The starting design is a nanobody set against a largely helical surface of the plasmid maintenance system antidote protein from Rhodospirillaceae. Its structure and every outcome below come from prediction, with nothing measured.

Target sequence: MSIPAGKSSVLVHPGRLLRREMEARGLSATALAGALHVSPERIRGIINGKRPITYDTALRLGRYLGTGPELWAGMQRDYNLLAAQLAHGAQIEREVQPAPRDWDLLEPLAE

Starting nanobody: DVQLVESGGGLVQPGGSLRLSCAASESISSIYFLAWYRQGPGEQRELVAVIDFDGATSYADSVKGRFTISRDNAKNMVYLLMSNLRPEDTAVYYCNRSFGDPWGQGTQVTVSS

In silico complex, binder last:
Amino acid sequence: MSIPAGKSSVLVHPGRLLRREMEARGLSATALAGALHVSPERIRGIINGKRPITYDTALRLGRYLGTGPELWAGMQRDYNLLAAQLAHGAQIEREVQPAPRDWDLLEPLAE
Amino acid sequence: DVQLVESGGGLVQPGGSLRLSCAASESISSIYFLAWYRQGPGEQRELVAVIDFDGATSYADSVKGRFTISRDNAKNMVYLLMSNLRPEDTAVYYCNRSFGDPWGQGTQVTVSS
């Protein structure tokens, strides 16, 4: 029986990287959670792709693993935008028209 | 700064194929997501394909089954193999590692009808 294509379009979750880093360092979810002072359920949720890496978690991971928080927060941002584009992009393109081409909101108006 | 330089674009007929290349100035082995984007005339830049550090891939629905992203960490290269090209694939194609990094010049792909 075929599986709808939409499920496979969101398989690149940043929790996969965290899982790989934990495996490389021999860290269980319980051990990492203890080191970060968070619940083991938060760590398990992230590595199984069920929960996002919040900014709080990114700061804790960045400090503990020595990566800085930007690695984790950046991956989560990129994942979130990807997932939103895949899930809602076509609808947004139908519903929202681009502003006129001569309307540049990032530059001072010439008037 | 890591620089990513796109190449391999050109003019092709509908149904044709191209392989785009993205050369990195530094090692890509530690870069977690590498992606191809495209921007058609007067359009917003859109995600086309992404590959993670393990080689897992995801594609926009519009290109799924026709495009293949790959990475070669030894050569510091990312590729986009495009097959069965259509006029709507006409765009400047960009390679990037993270949302918010500077965009390169891109490489133009034109599919003429």
């Amino acid at each position: 029986m075929s599986i709808p294509a939409g499920k496979s379009s969101v398989l690149v979750h940043p929790g996969r990287l965290l899982r790989r880093e934990m495996e490389a360092r021999g860290l269980s979810a319980t051990a990492l959670a203890g080191a970060l002072h968070v619940s083991p359920e938060r760590i398990r949720g992230i590595i199984n792709g069920k929960r996002p890496i919040t900014y709080d978690t990114a700061l804790r991971l960045g400090r503990y693993l020595g990566t800085g928080p930007e690695l984790w927060a950046g991956m989560q941002r990129d994942y979130n935008l990807l997932a939103a584009q895949l899930a809602h992009g076509a609808q947004i393109e139908r519903e929202v028209q681009p502003a006129p081409r001569d309307w540049d909101l990032l530059e001072p108006l010439a008037e | 700064d890591v620089q990513l330089v796109e190449s391999g674009g050109g003019l092709v007929q509908p149904g044709g194929s191209l392989r785009l290349s993205c050369a990195a100035s530094e090692s890509i082995s530690s870069i977690y997501f590498l992606a191809w984007y495209r921007q058609g005339p007067g359009e917003q830049r859109e995600l086309v394909a992404v590959i993670d550090f393990d080689g897992a891939t995801s594609y926009a629905d519009s290109v799924k089954g026709r495009f293949t992203i790959s990475r070669d960490n030894a050569k510091n290269m990312v590729y986009l193999l495009m097959s069965n090209l259509r006029p709507e694939d006409t765009a400047v194609y960009y390679c990037n590692r993270s949302f918010g990094d500077p965009w390169g010049q891109g490489t133009q792909v034109t599919v003429s009808s």

Numbering runs sequentially along each chain, without an antibody scheme. The binder's Y32 and F33 in CDR1 and F53 in CDR2 cover a hydrophobic patch formed by target L17, L71 and M75. Binder D52 rests on target V12, and D54 forms a salt bridge with target R20. CDR3 hydrogen-bonds to target R77 and D78, while framework L47 leans on target L82 and Q85.

The first step makes the CDR2 mutations T57A and S58A. T57 has no lasting contact, and S58 only grazes target S8, S9 and L11. In silico, affinity improves over the starting design. A57 makes a backbone hydrogen bond to target S9 and A58 settles against L11. Small nonpolar side chains may let this segment lie closer, though neither is tested alone. Both are kept.

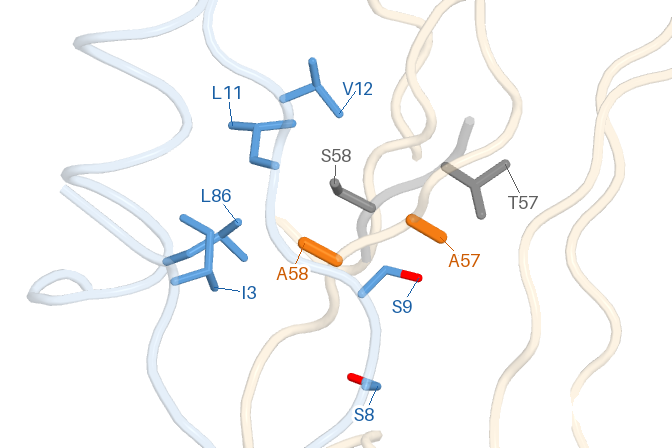
T57A and S58A near target S9 and L11, with old side chains in gray, new ones in orange and target residues in blue. Only one of the repeated predictions is pictured each time, with dashes for its possible hydrogen bonds; the description keeps to bonds found in a majority of the models.

Next, G100R replaces a CDR3 glycine that has no steady contact. With this mutation, the target is predicted to find the binder a far tighter partner. R100 forms a salt bridge with target D78 and hydrogen-bonds to the G74 backbone, while binder Y37 gains a hydrogen bond to target Q85. These gains apparently outweigh the nearby positive charge of target R77 and some lost packing by binder F99. R100 is carried forward.

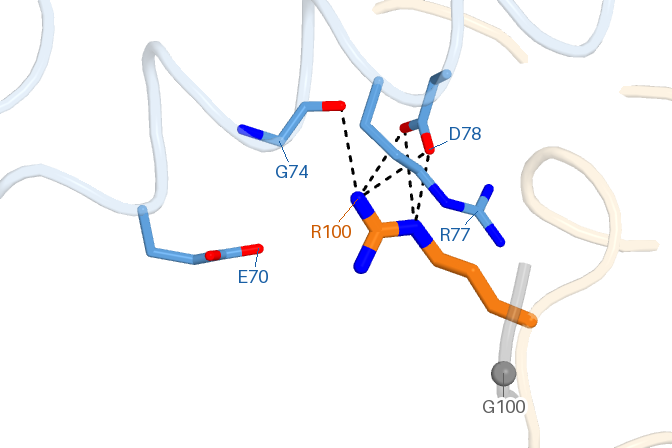
G100R beside target G74, R77 and D78.

The third step combines D52G, F53G and A58F. D52 touches target V12, F53 touches R20, and A58 touches S9 and L86. Modelled binding is far weaker than for the best design so far. The nanobody docks differently, with F58 against target L71, G74, M75 and D78 and the glycines making almost no contact. Stripping two side chains while enlarging a third probably spoils the original fit.

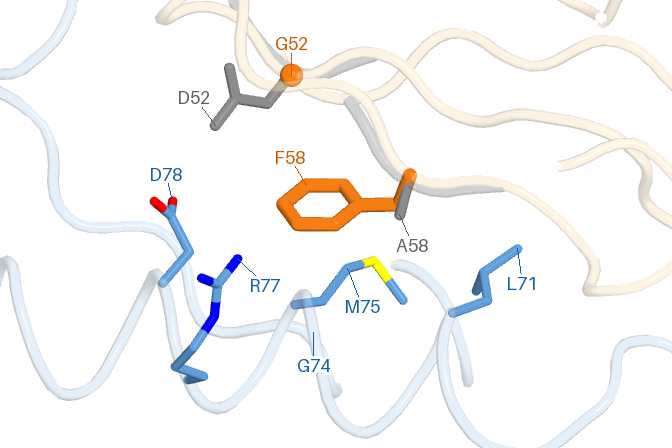
A58F and D52G, with the designs superimposed, near target L71, M75 and D78.

D52Y and D54E then alter the aspartate against target V12 and the one now paired with target R16 and R20. Together they likely make a far looser binder, and the variant cannot be placed reliably on the target. Glutamate preserves the charge, so the bulky tyrosine is the more plausible cause.

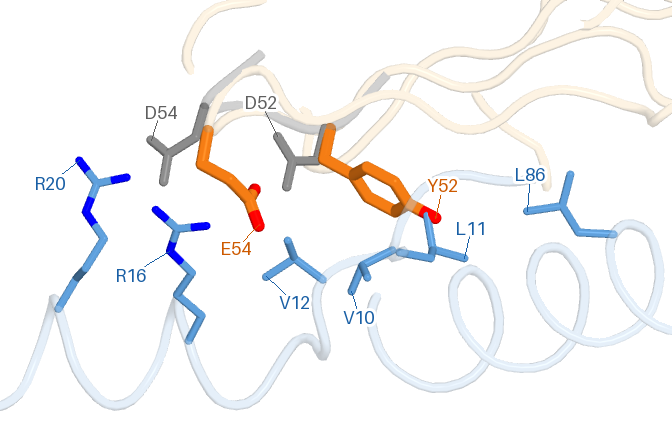
D52Y and D54E overlaid on the earlier pose, near target V12, R16 and R20.

Y32D changes a ring that lies against target P14, L17 and M75 and hydrogen-bonds to the H13 backbone. Computed affinity falls sharply. The pose shifts, and D32 retains contact with target M75 but sits near the like-charged D78. A short acid seems a poor substitute for a ring on this hydrophobic patch.

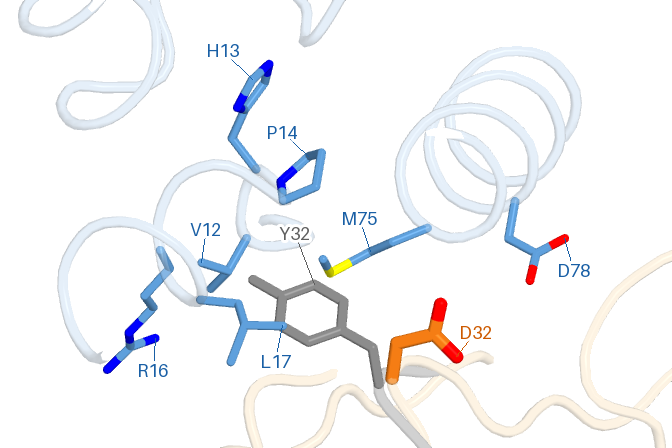
Y32D among target P14, L17, M75 and D78.

The sixth step makes D52R, D54I and A58N, at residues touching target V12, the R16 and R20 pair, and S9 and L86, respectively. The target is expected to find this variant a much looser partner, and no dependable pose emerges. Removing two acids and adding a positive charge near the target's arginines is a plausible cause, although the mutations are not separated.

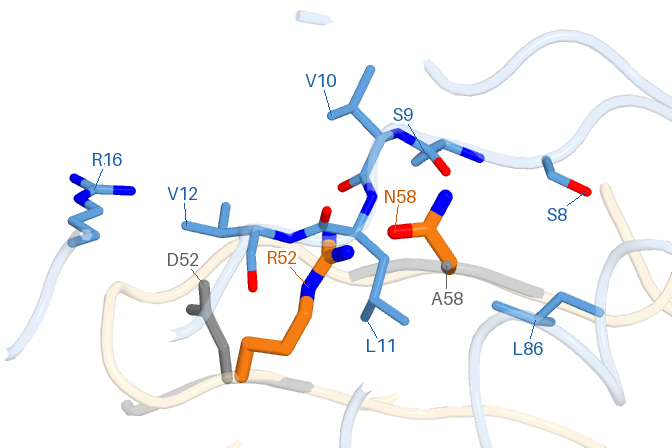
D52R and A58N overlaid on the earlier pose, near target S9, V12 and R16.

S98A removes a CDR3 hydroxyl from a residue that hydrogen-bonds to target R77 and the D78 backbone and lies against D78 and L82. Predicted binding is stronger than for the best design so far. A98 keeps the packing and its backbone hydrogen bond to target R77. Perhaps the hydroxyl's bonds do not repay the cost of shedding water, though the contacts alone do not explain the gain. A98 stays.

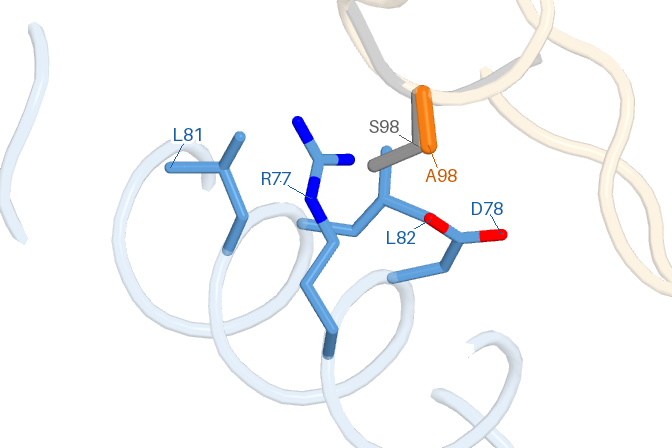
S98A beside target R77, D78 and L82.

A98T, F99Y and R100G next rewrite that loop. A98 and F99 both bond to target R77 through their backbones, and R100 pairs here with target E70 and D78. The changes likely make the binder far looser, and its placement becomes uncertain. Losing the arginine could account for this, with crowding by threonine or tyrosine also possible.

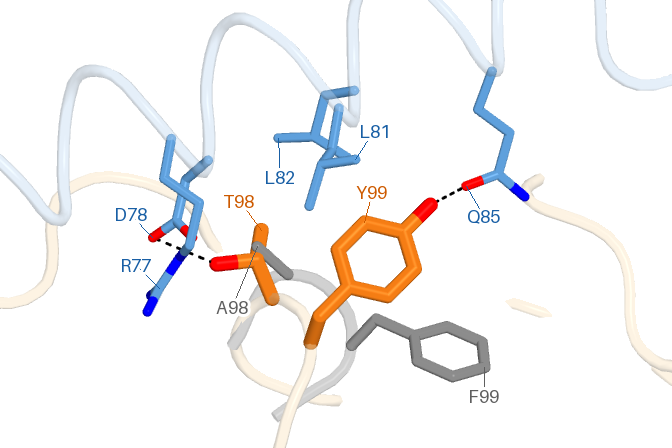
A98T and F99Y near target R77, D78 and L82.

Y59L and R97I change residues that only brush target L86 and R77, respectively. In silico, affinity declines relative to the best design so far. L59 still skims target L86 and I97 skims D78, so the contacts offer little explanation.

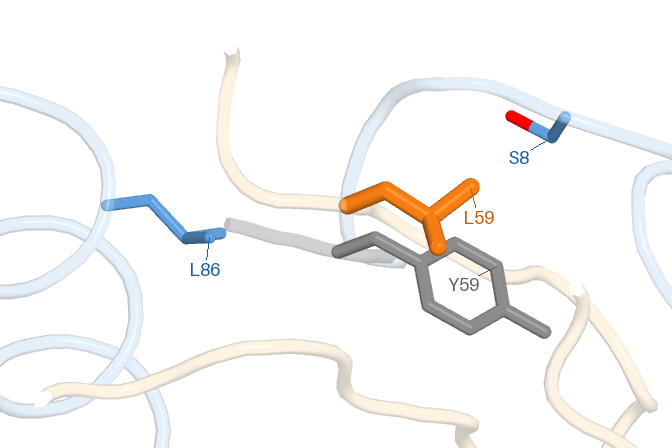
Y59L near target S8 and L86.

The tenth step combines F33Y, F53W and D54E. F33 lies against target L11, D78, Y79 and L82, F53 against L17 and R20, and D54 pairs with R16 and R20. The target is predicted to find this version a tighter partner. Y33 adds a hydrogen bond to the target's V12 backbone, as does the unchanged D52. W53 spreads over target V12, R16, L17 and M75, and E54 keeps the salt bridges while reaching V12. Each appears to extend coverage while preserving its chemistry, but the credit belongs to the group, and all three are kept.

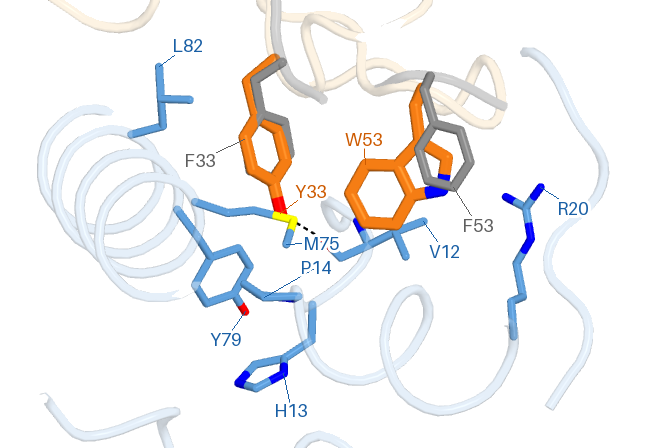
F33Y and F53W near target V12, M75, Y79 and L82.

R100G, now alone, removes the side chain that bonds to target D78 and the G74 backbone. Modelled binding is far weaker. G100 makes no lasting contact, and the hydrogen bonds from binder Y37 to target Q85 and binder A98 to target R77 disappear. F99 regains some packing, but the arginine seems to hold the wider arrangement in place.

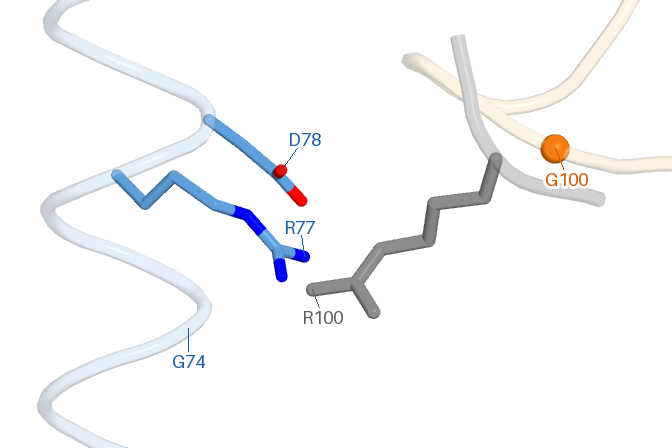
R100G beside target G74, R77 and D78.

D52Y, E54I and A57N follow. D52 bonds to the target's V12 backbone, E54 pairs with R16 and R20, and A57 grazes S8 and S9. The trio likely makes a much looser binder, with no trustworthy pose. Both acids are gone, so lost polar bonds and added bulk may each contribute.

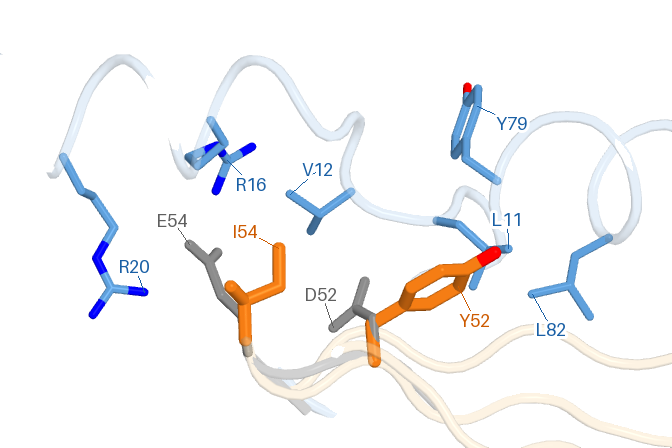
D52Y and E54I overlaid on the earlier pose, near target V12, R16 and R20.

D52Y by itself replaces the aspartate nestled against target V12 and bonded to its backbone. Computed affinity drops steeply, and again the binder finds no reliable placement. This mutation is thus enough to explain the earlier failures that include it. The site probably needs a short polar side chain and lacks room for a ring.

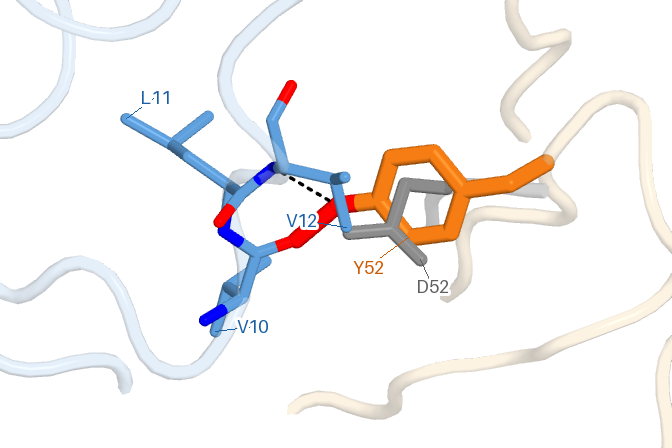
D52Y overlaid on the earlier pose, beside target V10, L11 and V12.

Y59V shrinks a residue at the edge of the interface, in faint contact with target L86. The target is expected to find it an essentially unchanged partner. V59 touches L86 just as lightly, suggesting that the ring adds little to the interface. The best design so far keeps Y59.

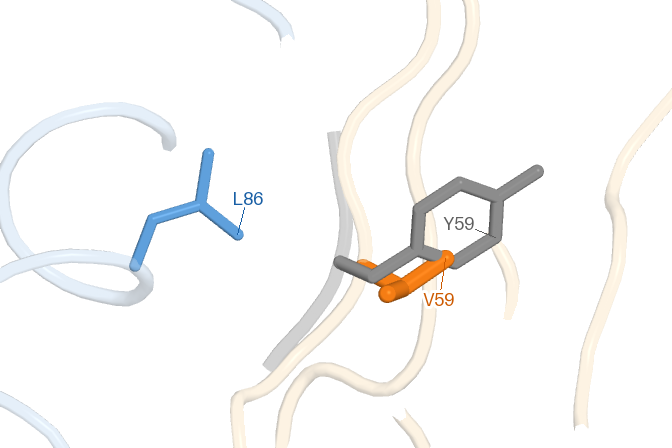
Y59V near target L86.

R100A puts a methyl group in place of the arginine bonded to target G74 and D78. Predicted binding is weaker. A100 only brushes target R77, and new contacts between the binder's framework and the target's N-terminus do not compensate. The loss is smaller than with glycine, perhaps because alanine keeps the loop less flexible.

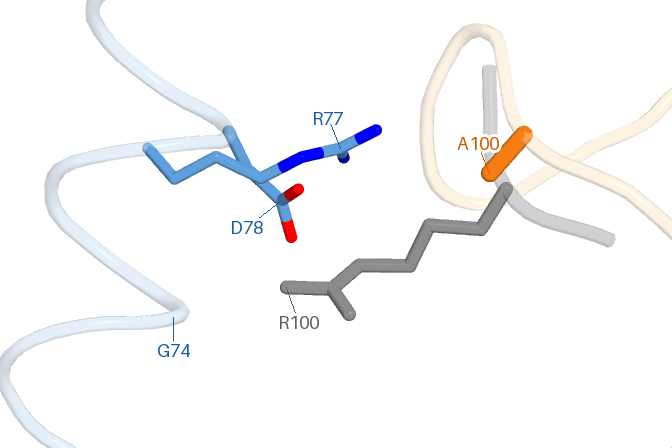
R100A beside target G74, R77 and D78.

Y33L and A57E come next. Y33 bonds to the target's V12 backbone and lies against D78, Y79 and L82, while A57 skims S8 and S9. The pair likely makes the binder far looser. L33 loses the hydrogen bond and target Y79, binder Y32 shifts toward those sites, and E57 makes only glancing contacts. The missing tyrosine is the likelier cause, although it is not isolated.

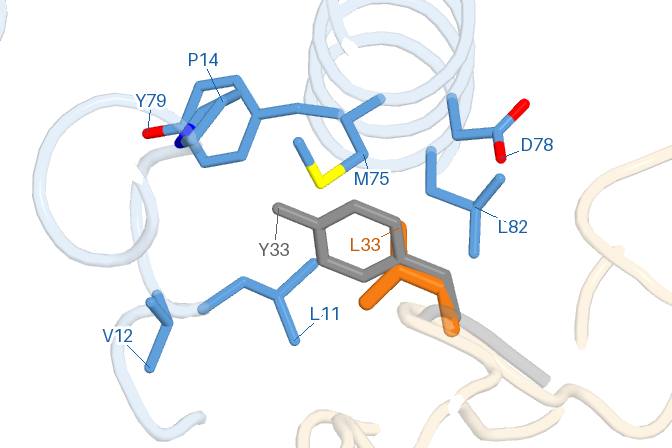
Y33L near target V12, D78, Y79 and L82.

A56M lengthens a CDR2 residue that lightly touches target V10, L11 and V12. In silico, affinity is on par with the best design so far. M56 rests on target V12, but the contact may only offset the cost of ordering a flexible side chain. A56 remains.

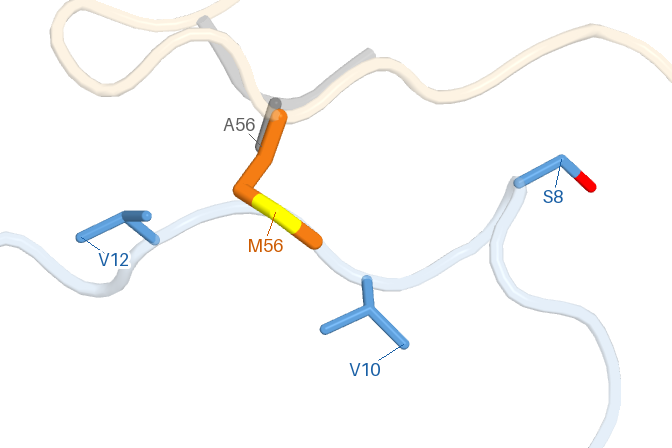
A56M near target S8, V10 and V12.

Y32L and Y59M change the ring covering target L17, L71 and M75 and the one grazing L86. The target is predicted to find this variant a looser partner. L32 reaches only target P14 and M75, binder W53 loses V12 and M75, and M59 remains peripheral. Since position 59 tolerates valine, the loss more likely reflects leucine's poorer coverage of the patch.

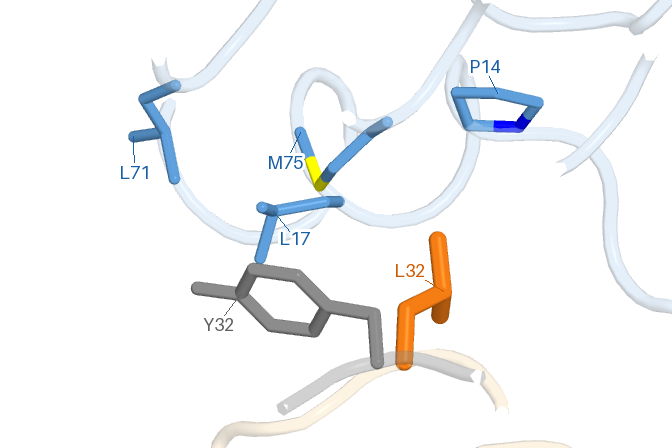
Y32L among target P14, L17, L71 and M75.

The best design overall comes from the tenth step and carries F33Y, F53W, D54E, T57A, S58A, S98A and G100R. It has a confidently modelled interface and is predicted to bind far more tightly than the start.

Final nanobody: DVQLVESGGGLVQPGGSLRLSCAASESISSIYYLAWYRQGPGEQRELVAVIDWEGAAAYADSVKGRFTISRDNAKNMVYLLMSNLRPEDTAVYYCNRAFRDPWGQGTQVTVSS

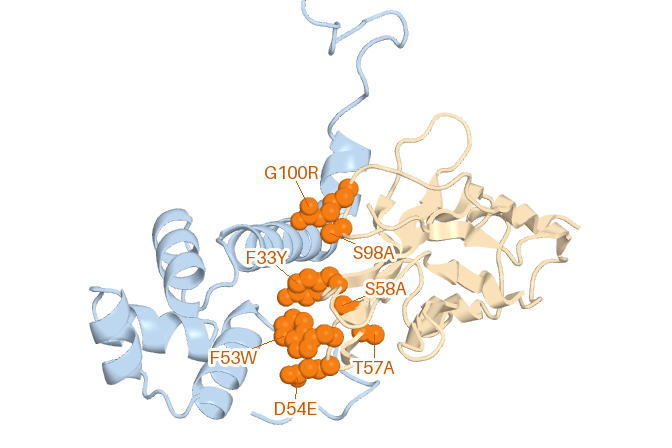
The final complex, with the target in pale blue, the binder in pale orange and side chains that differ from the start as orange spheres.

For this target, the predictions favor aromatic side chains at binder positions 32 and 53 over the patch around target L17 and M75, and a tyrosine at 33 that can reach the target's V12 backbone. They favor complementary charges on either side, with an acid at 54 for target R16 and R20 and an arginine at 100 for target D78, the clearest single gain. Position 52 does best as aspartate, and small alanines suit 98 and, as a pair, 57 and 58. The substitutions tried alone at 56 and 59 offer no advantage. The changes to avoid are bulk at 52, an acid at 32, loss of the CDR1 rings and removal of the arginine at 100.